The surface covered by the binder, on an ATP-binding protein from Streptomyces, brought together two helical stretches, the loop following the second, and the amino terminus. It was partly hydrophobic and bordered by acidic side chains. The binder was an antibody Fv, and residues are numbered sequentially along each chain. All structures here were modelled, and every gain, loss or tie in binding was computed rather than measured.

Target sequence: MPEMDIAEQVRTLLTTRFGVDPVSVTADATLRKLGVDSLALEELRLLIEDGLEVDLEDAELTPRNSFGQLLAAVHSAAA

Starting design: VH: EVQLVESGGGLVQPGGSLRLSCAASGFDFSEKNMNWVRQAPGKGLEWVGFIRRESLGSTTEYSTSVKGRFTISRDNSKNTLYLQMNSLRAEDTAVYYCARQESLGSLEFWGQGTLVTVSS VL: DIQMTQSPSSLSASVGDRVTITCRASSSVAWVHWYQQKPGKAPKLLIYDASNLQSGVPSRFSGSGSGTDYTLTISSLQPEDFATYYCQQGWSYPYTFGQGTKLEIK

Modelled complex:
């Protein structure tokens, strides 16, 4: 598989699966402000883990975390 | 090289049970999601389900058509994927493929398939 | 469940023709893949994530699309392209395939 753009894939999950307005997805936007509550975050985590083949179990993500923090966790788990 | 070899297919009566095996080699089996996909004679492909890699707890997902009747399991010490099929129906007649999951839910490596025929 | 509907169900074409097969999802998806299957063989991955050509697949194959509408194009049909083609979404469980498009060479 060619190298994936993690940020674009996570943005696509947010906008297409969770209905988030693309212009709202900024590095500082919290997941909660984007409409991602704890249940939605658990679904998002699973989709990321299955699709991007990473393990986010130790990432300690909550809806208070920002999109940028989510990306950092995924990048770290992919390394 | 990646190899997947299914076995255990055969003729079975409606209501019966059968267990399929998929022997894997050439990759780290325990760290890949593994899928079953079936194809009825002359028909299209139907995803049966998958089992997640060991690091994600080997949890499973199933299609609605088989949920409650089929069970996917893995034995990572033997590099083997299993499909336990119970309460078989005529519509379960198909060639059953195992396939290794790649990124984004794509399926690059497939076995040759094993035929299951459910008929009285 | 996300239903993937392919169009057409079958078609005949001549060597050299441009062929387009479409796949429509019942709701917006990503992570759509295309497979080729020849009789008696397992499917072969051609295109992953809408538009990425799998290694070893000839460049006459291409894919595009987003949301609900996806296409596979063969720019200049060759005799070895006689096969059935499937789209598949890896976006939502259960994973689902289109019903297939049988391509016959005249």
């Amino acid at each position: 598989m060619p190298e994936m753009d993690i940020a674009e894939q996570v943005r696509t999950l947010l906008t297409t699966r969770f209905g988030v307005d693309p212009v709202s997805v900024t590095a500082d936007a919290t997941l909660r402000k984007l409409g991602v509550d704890s249940l939605a975050l658990e679904e998002l985590r699973l989709l990321i883990e299955d699709g991007l083949e990473v393990d986010l179990e130790d990432a300690e993500l909550t809806p208070r975390n920002s999109f940028g923090q989510l990306l950092a966790a995924v990048h770290s788990a992919a390394a | 090289e990646v190899q997947l070899v299914e076995s255990g297919g055969g003729l079975v009566q409606p209501g019966g049970s059968l267990r399929l095996s998929c022997a894997a080699s050439g990759f780290d089996f325990s760290e890949k999601n593994m899928n079953w996909v079936r194809q009825a004679p002359g028909k299209g492909l139907e995803w049966v389900g998958f089992i997640r890699r060991e690091s994600l707890g080997s949890t499973t997902e199933y299609s609605t058509s088989v949920k409650g009747r089929f069970t996917i399991s893995r034995d990572n010490s033997k590099n083997t994927l299993y499909l336990q099929m119970n309460s078989l129906r005529a519509e379960d007649t198909a060639v059953y493929y195992c396939a290794r999951q790649e990124s984004l839910g794509s399926l690059e490596f497939w076995g040759q398939g094993t035929l299951v025929t459910v008929s009285s | 469940d996300i239903q993937m509907t392919q169009s057409p169900s079958s078609l005949s074409a001549s060597v050299g023709d441009r062929v387009t097969i479409t796949c429509r999802a019942s709701s917006s998806v990503a992570w759509v893949h295309w497979y080729q299957q020849k009789p008696g063989k397992a499917p072969k991955l051609l295109i992953y994530d809408a538009s990425n050509l799998q290694s070893g697949v000839p460049s006459r194959f291409s894919g595009s699309g987003s949301g609900t509408d996806y296409t596979l194009t063969i720019s200049s049909l060759q005799p070895e392209d006689f096969a059935t083609y499937y789209c598949q979404q890896g976006w939502s469980y259960p994973y689902t395939f289109g019903q297939g498009t049988k391509l016959e060479i005249k």

In the starting model, the heavy chain faced the target's acidic Glu49, Asp50 and Glu53 and reached toward its amino terminus. The light chain laid two tryptophans along the target helix running from Gln9 to Arg17. Each candidate was made from the best design so far, the baseline, and compared with it.

The first candidate combined heavy K32S with light V29P and S92E. Heavy Lys32 had formed a salt bridge with target Glu53, while light Val29 and Ser92 grazed target Thr16 and Arg17, respectively. Predicted binding moved sharply downward, and no reliable complex emerged. The missing positive charge or a loop distorted by proline could have been responsible, but the effects could not be separated.

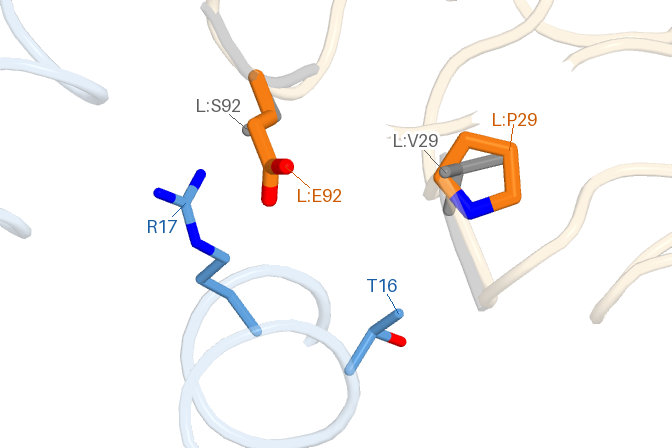
Light S92E and V29P near target Thr16 and Arg17, overlaid on the earlier pose, with old side chains in gray, new ones in orange and target residues in blue. These views use one predicted model apiece and draw its polar contacts as dashes; the discussion ignores those that don't recur across predictions.

Heavy R52K was paired with heavy E102G. Arg52, in CDR-H2, had lain against target Leu46 and Asp50 and made a salt bridge with the latter; Glu102, in CDR-H3, had rested on target Met1. The pair was predicted to weaken binding greatly, leaving the binder's placement uncertain. Lysine keeps the charge but lacks arginine's flat, branched hydrogen-bonding group, which may have mattered, as may the flexibility added by glycine.

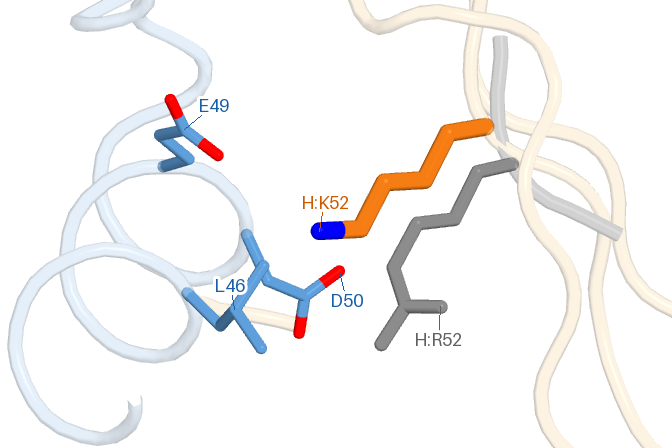
Heavy R52K beside target Leu46, Glu49 and Asp50.

Heavy F50Y added a hydroxyl to a CDR-H2 ring that only brushed target Asp50. The model rated this a far poorer binder than the baseline and could not position it with confidence. So slight a contact hardly explained the loss, although the site may have lacked room for a longer side chain.

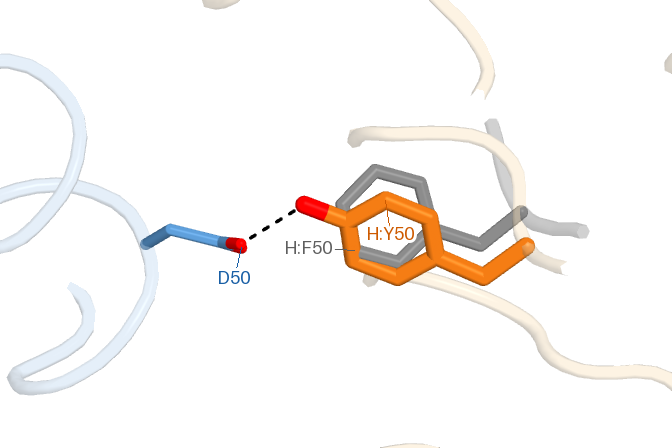
Heavy F50Y near target Asp50.

Heavy R53I replaced a CDR-H2 arginine that had hydrogen-bonded to the backbone of target Glu49 and Val54 and leaned on Glu53. The computed direction of binding was downward, with no dependable pose. Isoleucine has neither side-chain donors for backbone carbonyls nor a charge to complement acidic surroundings, which probably accounted for the decline.

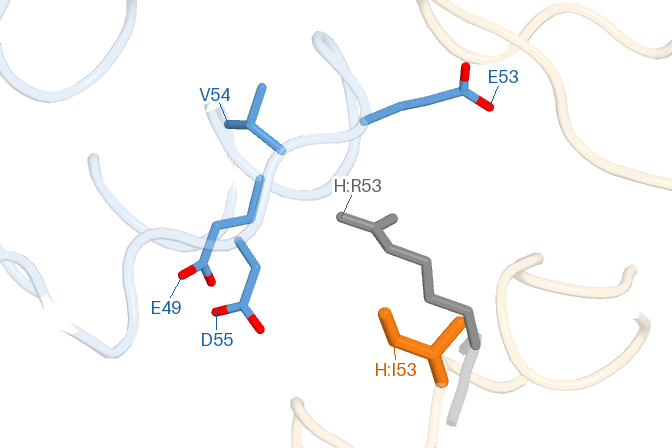
Heavy R53I among target Glu49, Glu53, Val54 and Asp55.

Another candidate carried heavy K32E and R52G with light S92A. The heavy residues had made salt bridges to target Glu53 and Asp50, and the serine had lightly touched target Arg17. Together the replacements were expected to weaken binding severely, and the complex was left unresolved. Removing positive charges and adding a negative one opposite an acidic patch was a plausible cause, though no replacement was tested alone.

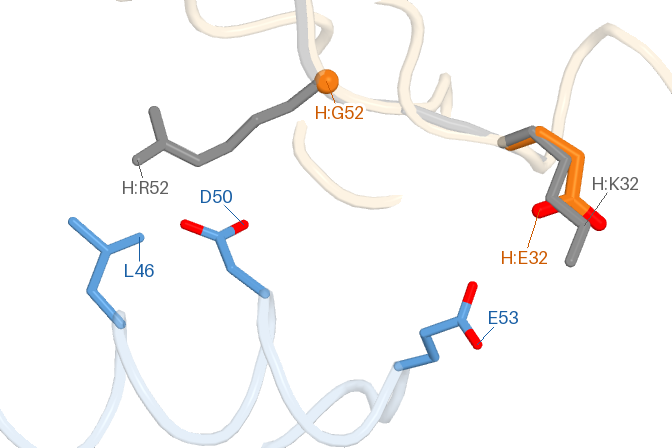
Heavy R52G and K32E, overlaid on the earlier pose, with target Leu46, Asp50 and Glu53.

Heavy L56F came with light Y48I. Leu56, in CDR-H2, had lain on target Glu49, and the framework residue Tyr48 had covered target Met1 and Pro2. The candidate was likely a much poorer binder, by the computation, and found no convincing position. A ring may have crowded the leucine's site, or isoleucine may have offered the terminus too little surface.

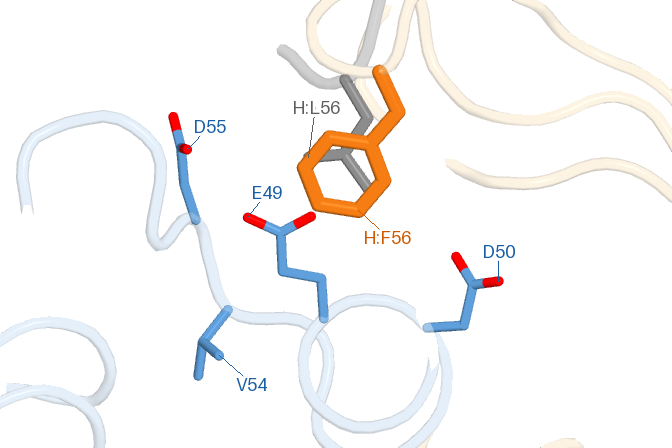
Heavy L56F near target Glu49, Asp50, Val54 and Asp55.

Heavy E31K reversed the charge of a CDR-H1 residue that had no lasting contact with the target. Predicted binding moved upward, and the candidate became the baseline. The lysine made no lasting contact either, so direct interactions did not explain the gain. Longer-range attraction to the acidic surface was a reasonable inference.

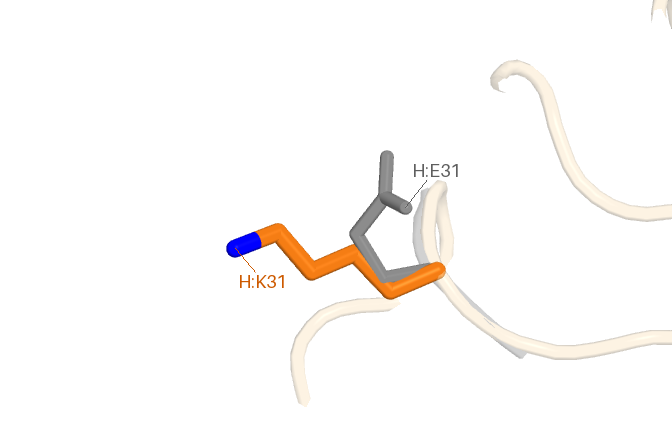
Heavy E31K, with no target residue close enough to be drawn.

Heavy F50H and S106F were then introduced together. Phe50 had skimmed target Asp50, while Ser106, in CDR-H3, had not steadily engaged the target. Their modelled effect was to strengthen binding, and both were carried forward. His50 stood clear of the target, whereas Phe106 settled against target Pro2. Heavy Ser103 also met Pro2, heavy Leu56 reached target Asp50 and light Trp31 reached target Leu52, while heavy Arg52 left target Leu46. Aromatic rings pack well on proline, but the smaller residue at position 50 might equally have let the interface reseat.

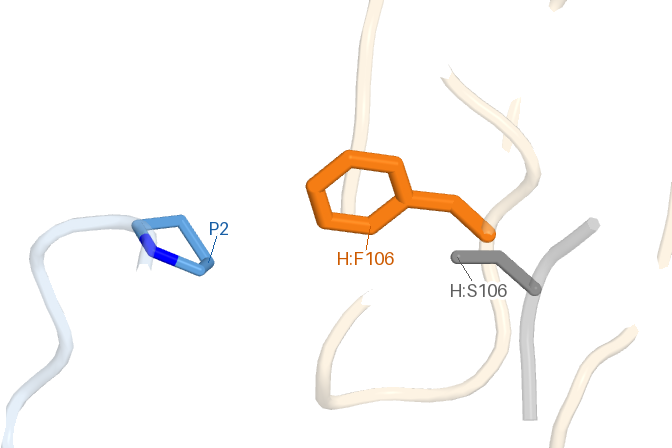
Heavy S106F beside target Pro2.

Heavy N33S shortened a CDR-H1 residue that had hydrogen-bonded to target Asp50. It was predicted to bind about as well as the baseline and was not retained. Ser33 bonded instead to target Glu53 through both backbone and side chain. The salt bridge to Glu53 passed from heavy Lys32 to heavy Arg53, and the like charge of heavy Glu102 no longer lay near it. Heavy Ser103 gained contact with target Met4, and light Tyr48 bonded to the backbone of target Glu3. The gains and losses apparently balanced.

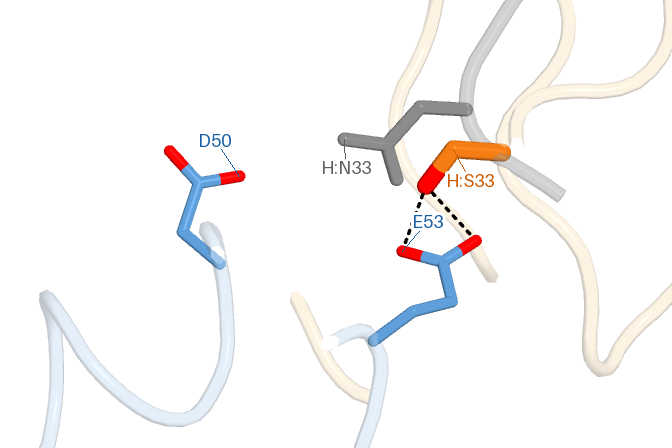
Heavy N33S with target Asp50 and Glu53.

Heavy F106W was combined with light Y93V. Phe106 had rested on target Pro2, and Tyr93, in CDR-L3, had hydrogen-bonded to target Asp50. Computed binding turned steeply downward. Trp106 lay on target Met1 instead, and Val93 made no sustained contact. Heavy Arg53, heavy Ser103 and light Trp31 lost their packing on target Glu53, Pro2 and Leu52, respectively. The missing tyrosine hydroxyl, displacement by the larger ring, or both could have been the cause.

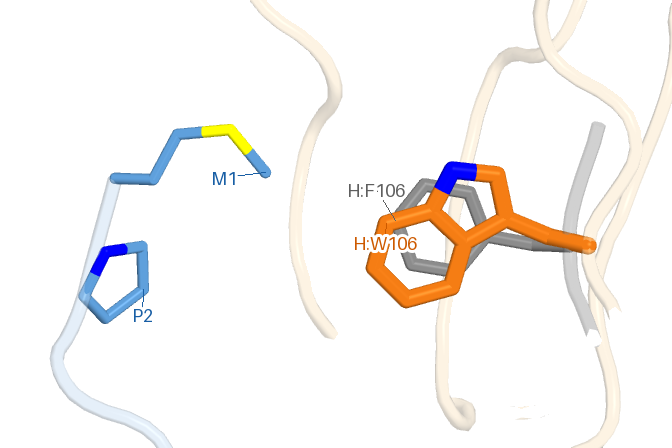
Heavy F106W near target Met1 and Pro2.

Heavy S103N accompanied light S28D. Ser103, in CDR-H3, had fitted against target Pro2 and Leu52, with its backbone hydrogen-bonded to Glu53; Ser28, in CDR-L1, had just reached target Thr16. The replacements were predicted to weaken binding greatly, and no credible pose remained. Asparagine may have been too large for its niche, though the added negative charge could also have contributed.

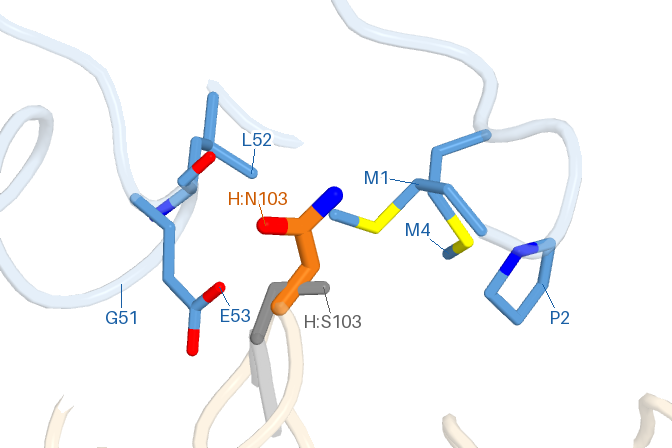
Heavy S103N among target Met1, Pro2, Met4, Gly51, Leu52 and Glu53.

Heavy S103D altered the same serine alone, in its place beside target Pro2, Leu52 and Glu53. This was rated a far poorer binder than the baseline, again without a trustworthy complex. Aspartate probably brought both excess bulk and a carboxylate repelled by Glu53.

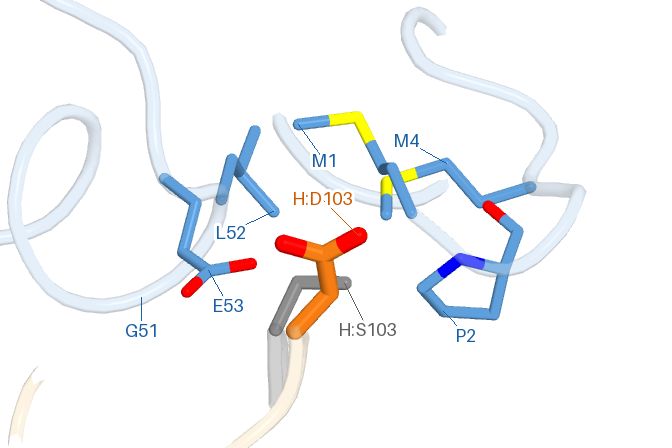
Heavy S103D, overlaid on the earlier pose, with target Met1, Pro2, Met4, Gly51, Leu52 and Glu53.

Heavy S103T, at that same niche, was joined by light W31V and W91Y. Trp31, in CDR-L1, had hydrogen-bonded to target Gln9 and covered Leu13, Gly51 and Leu52. Trp91, in CDR-L3, had spanned target Thr12, Leu13, Thr16 and Arg17, bonding to the last through its backbone. Predicted binding fell far below the baseline, and the pose became indeterminate. Shrinking both indoles presumably sacrificed much hydrophobic contact, while threonine's branch may have added crowding.

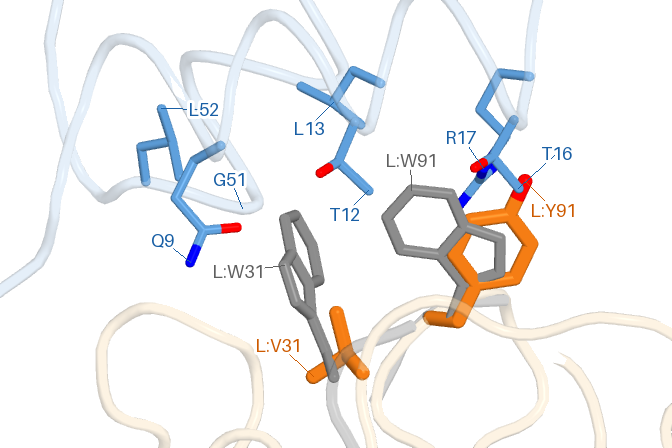
Light W91Y and W31V, overlaid on the earlier pose, with target Gln9, Thr12, Leu13, Thr16, Arg17, Gly51 and Leu52.

Heavy N33S returned alongside heavy S103G and light S92N. Asn33 had bonded to target Asp50, Ser103 had adjoined target Pro2, Leu52 and Glu53, and Ser92 had grazed target Arg17. The set was computed to strengthen binding and became the baseline. Ser33 again bonded to Glu53, Gly103 lightly touched its surroundings, and Asn92 hydrogen-bonded to Arg17. As before, heavy Arg53 took over the Glu53 salt bridge from Lys32, and heavy Glu102 no longer lay close to that acid. Light Tyr48 traded Pro2 for the backbone of target Glu3. Since N33S alone had been neutral, the gain probably required the room left by glycine, the new bond to Arg17, or both.

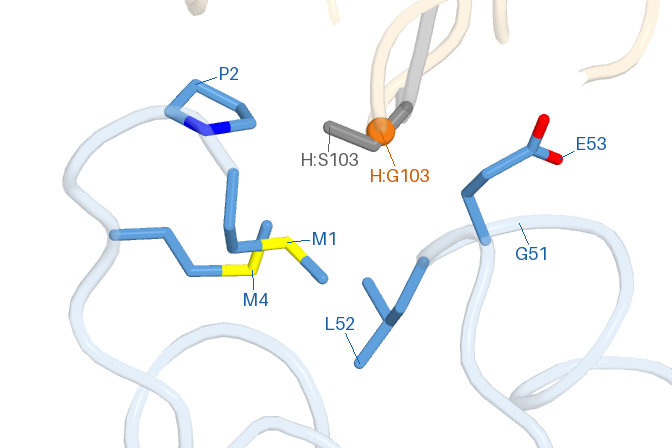
Heavy S103G among target Met1, Pro2, Met4, Gly51, Leu52 and Glu53.

Light D49Y replaced a CDR-L2 aspartate that had hydrogen-bonded to target Gln9. The model made this a much poorer binder and could not place it reliably. A short carboxylate is well suited to accepting a bond from glutamine's amide; tyrosine probably lost that geometry and crowded the site.

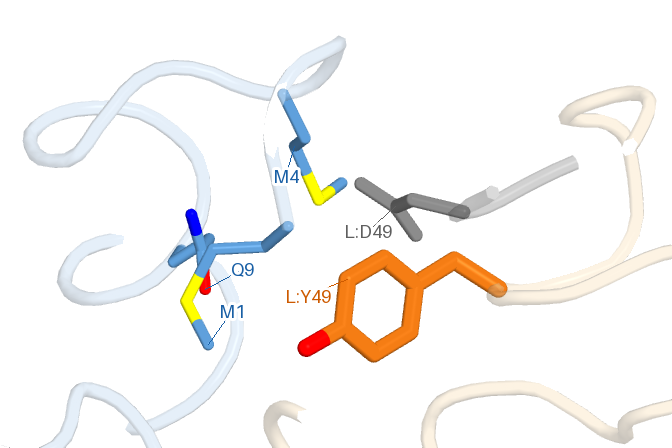
Light D49Y near target Met1, Met4 and Gln9.

Heavy F106T exchanged the ring lying on target Pro2 for a small, branched side chain. Predicted binding moved in neither direction, and phenylalanine stayed. Thr106 only brushed Pro2, but light Tyr48 resumed packing on it, perhaps compensating. An aromatic residue thus appeared dispensable here.

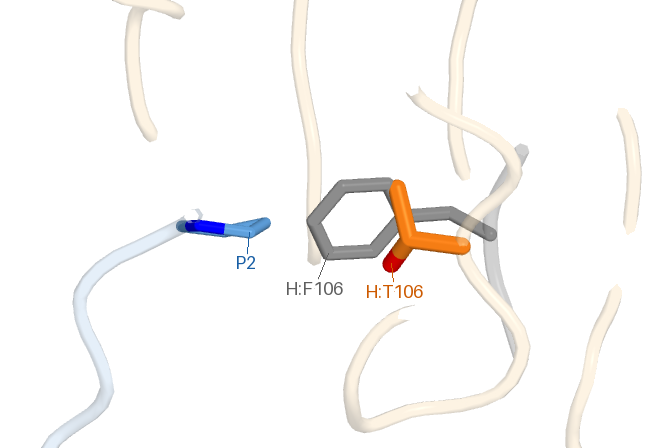
Heavy F106T beside target Pro2.

Heavy G103H and F106S were combined with light W31I. Gly103 had skirted target Pro2, Met4 and Gly51 through Glu53, Phe106 had lain on Pro2, and Trp31 had bonded to target Gln9 while covering Leu13, Gly51 and Leu52. The expected effect was to weaken binding drastically, and no firm pose was found. Because position 106 had tolerated a small residue, the bulky histidine and the missing indole were the likelier causes.

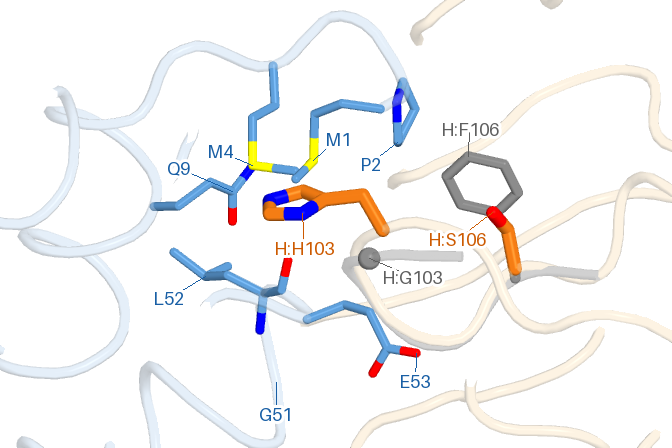
Heavy G103H and F106S, overlaid on the earlier pose, with target Met1, Pro2, Met4, Gln9, Gly51, Leu52 and Glu53.

Heavy S33G was paired with the light reversion N92S. Ser33 had hydrogen-bonded to target Glu53, and Asn92 to target Arg17. The result was predicted to bind far more poorly than the baseline. Gly33 and Ser92 kept only glancing contact with those partners, suggesting that one or both polar attachments mattered.

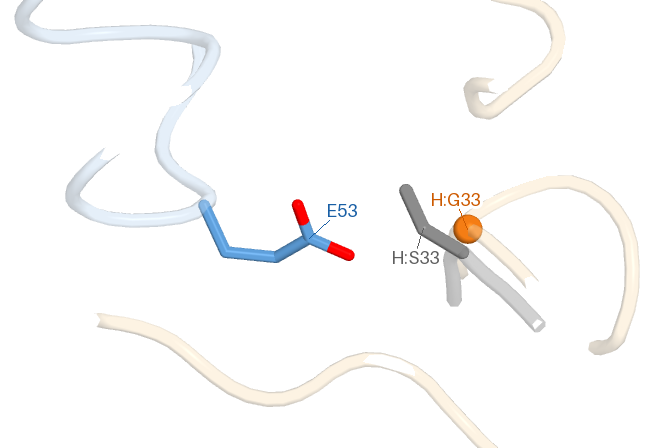
Heavy S33G near target Glu53.

The best design overall therefore carried heavy E31K, N33S, F50H, S103G and S106F with light S92N. It was predicted to bind far better than the starting design, through a confidently modelled interface.

Final design: VH: EVQLVESGGGLVQPGGSLRLSCAASGFDFSKKSMNWVRQAPGKGLEWVGHIRRESLGSTTEYSTSVKGRFTISRDNSKNTLYLQMNSLRAEDTAVYYCARQEGLGFLEFWGQGTLVTVSS VL: DIQMTQSPSSLSASVGDRVTITCRASSSVAWVHWYQQKPGKAPKLLIYDASNLQSGVPSRFSGSGSGTDYTLTISSLQPEDFATYYCQQGWNYPYTFGQGTKLEIK

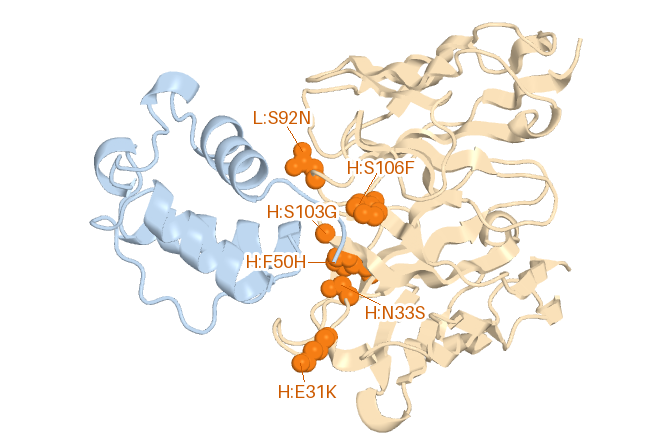
The final complex, with the target in pale blue, the binder in pale orange and side chains differing from the start as orange spheres.

On the target's acidic side, the predictions favored positive charge and hydrogen-bond donors: heavy Arg52 and light Tyr93 at Asp50, heavy Ser33 at Glu53, and heavy Arg53 engaging Glu53, Asp55 and the nearby backbone. Heavy Lys31 seemed to help from a distance. Along the target helix from Gln9 to Arg17, they favored keeping the broad rings of light Trp31 and Trp91, flanked by light Asp49 at Gln9 and Asn92 at Arg17, although only Asp49 was varied alone. Heavy Leu104, never replaced, lay between these regions, against target Met4 and Gln9 and bonded to the backbone of Gly51. Beside it, heavy position 103 suited glycine or serine, while position 106 accepted phenylalanine or threonine. The predictions argued against bulk or negative charge at heavy 103, tyrosine at heavy 50 or light 49, and stripping donors from the residues facing the acidic patch.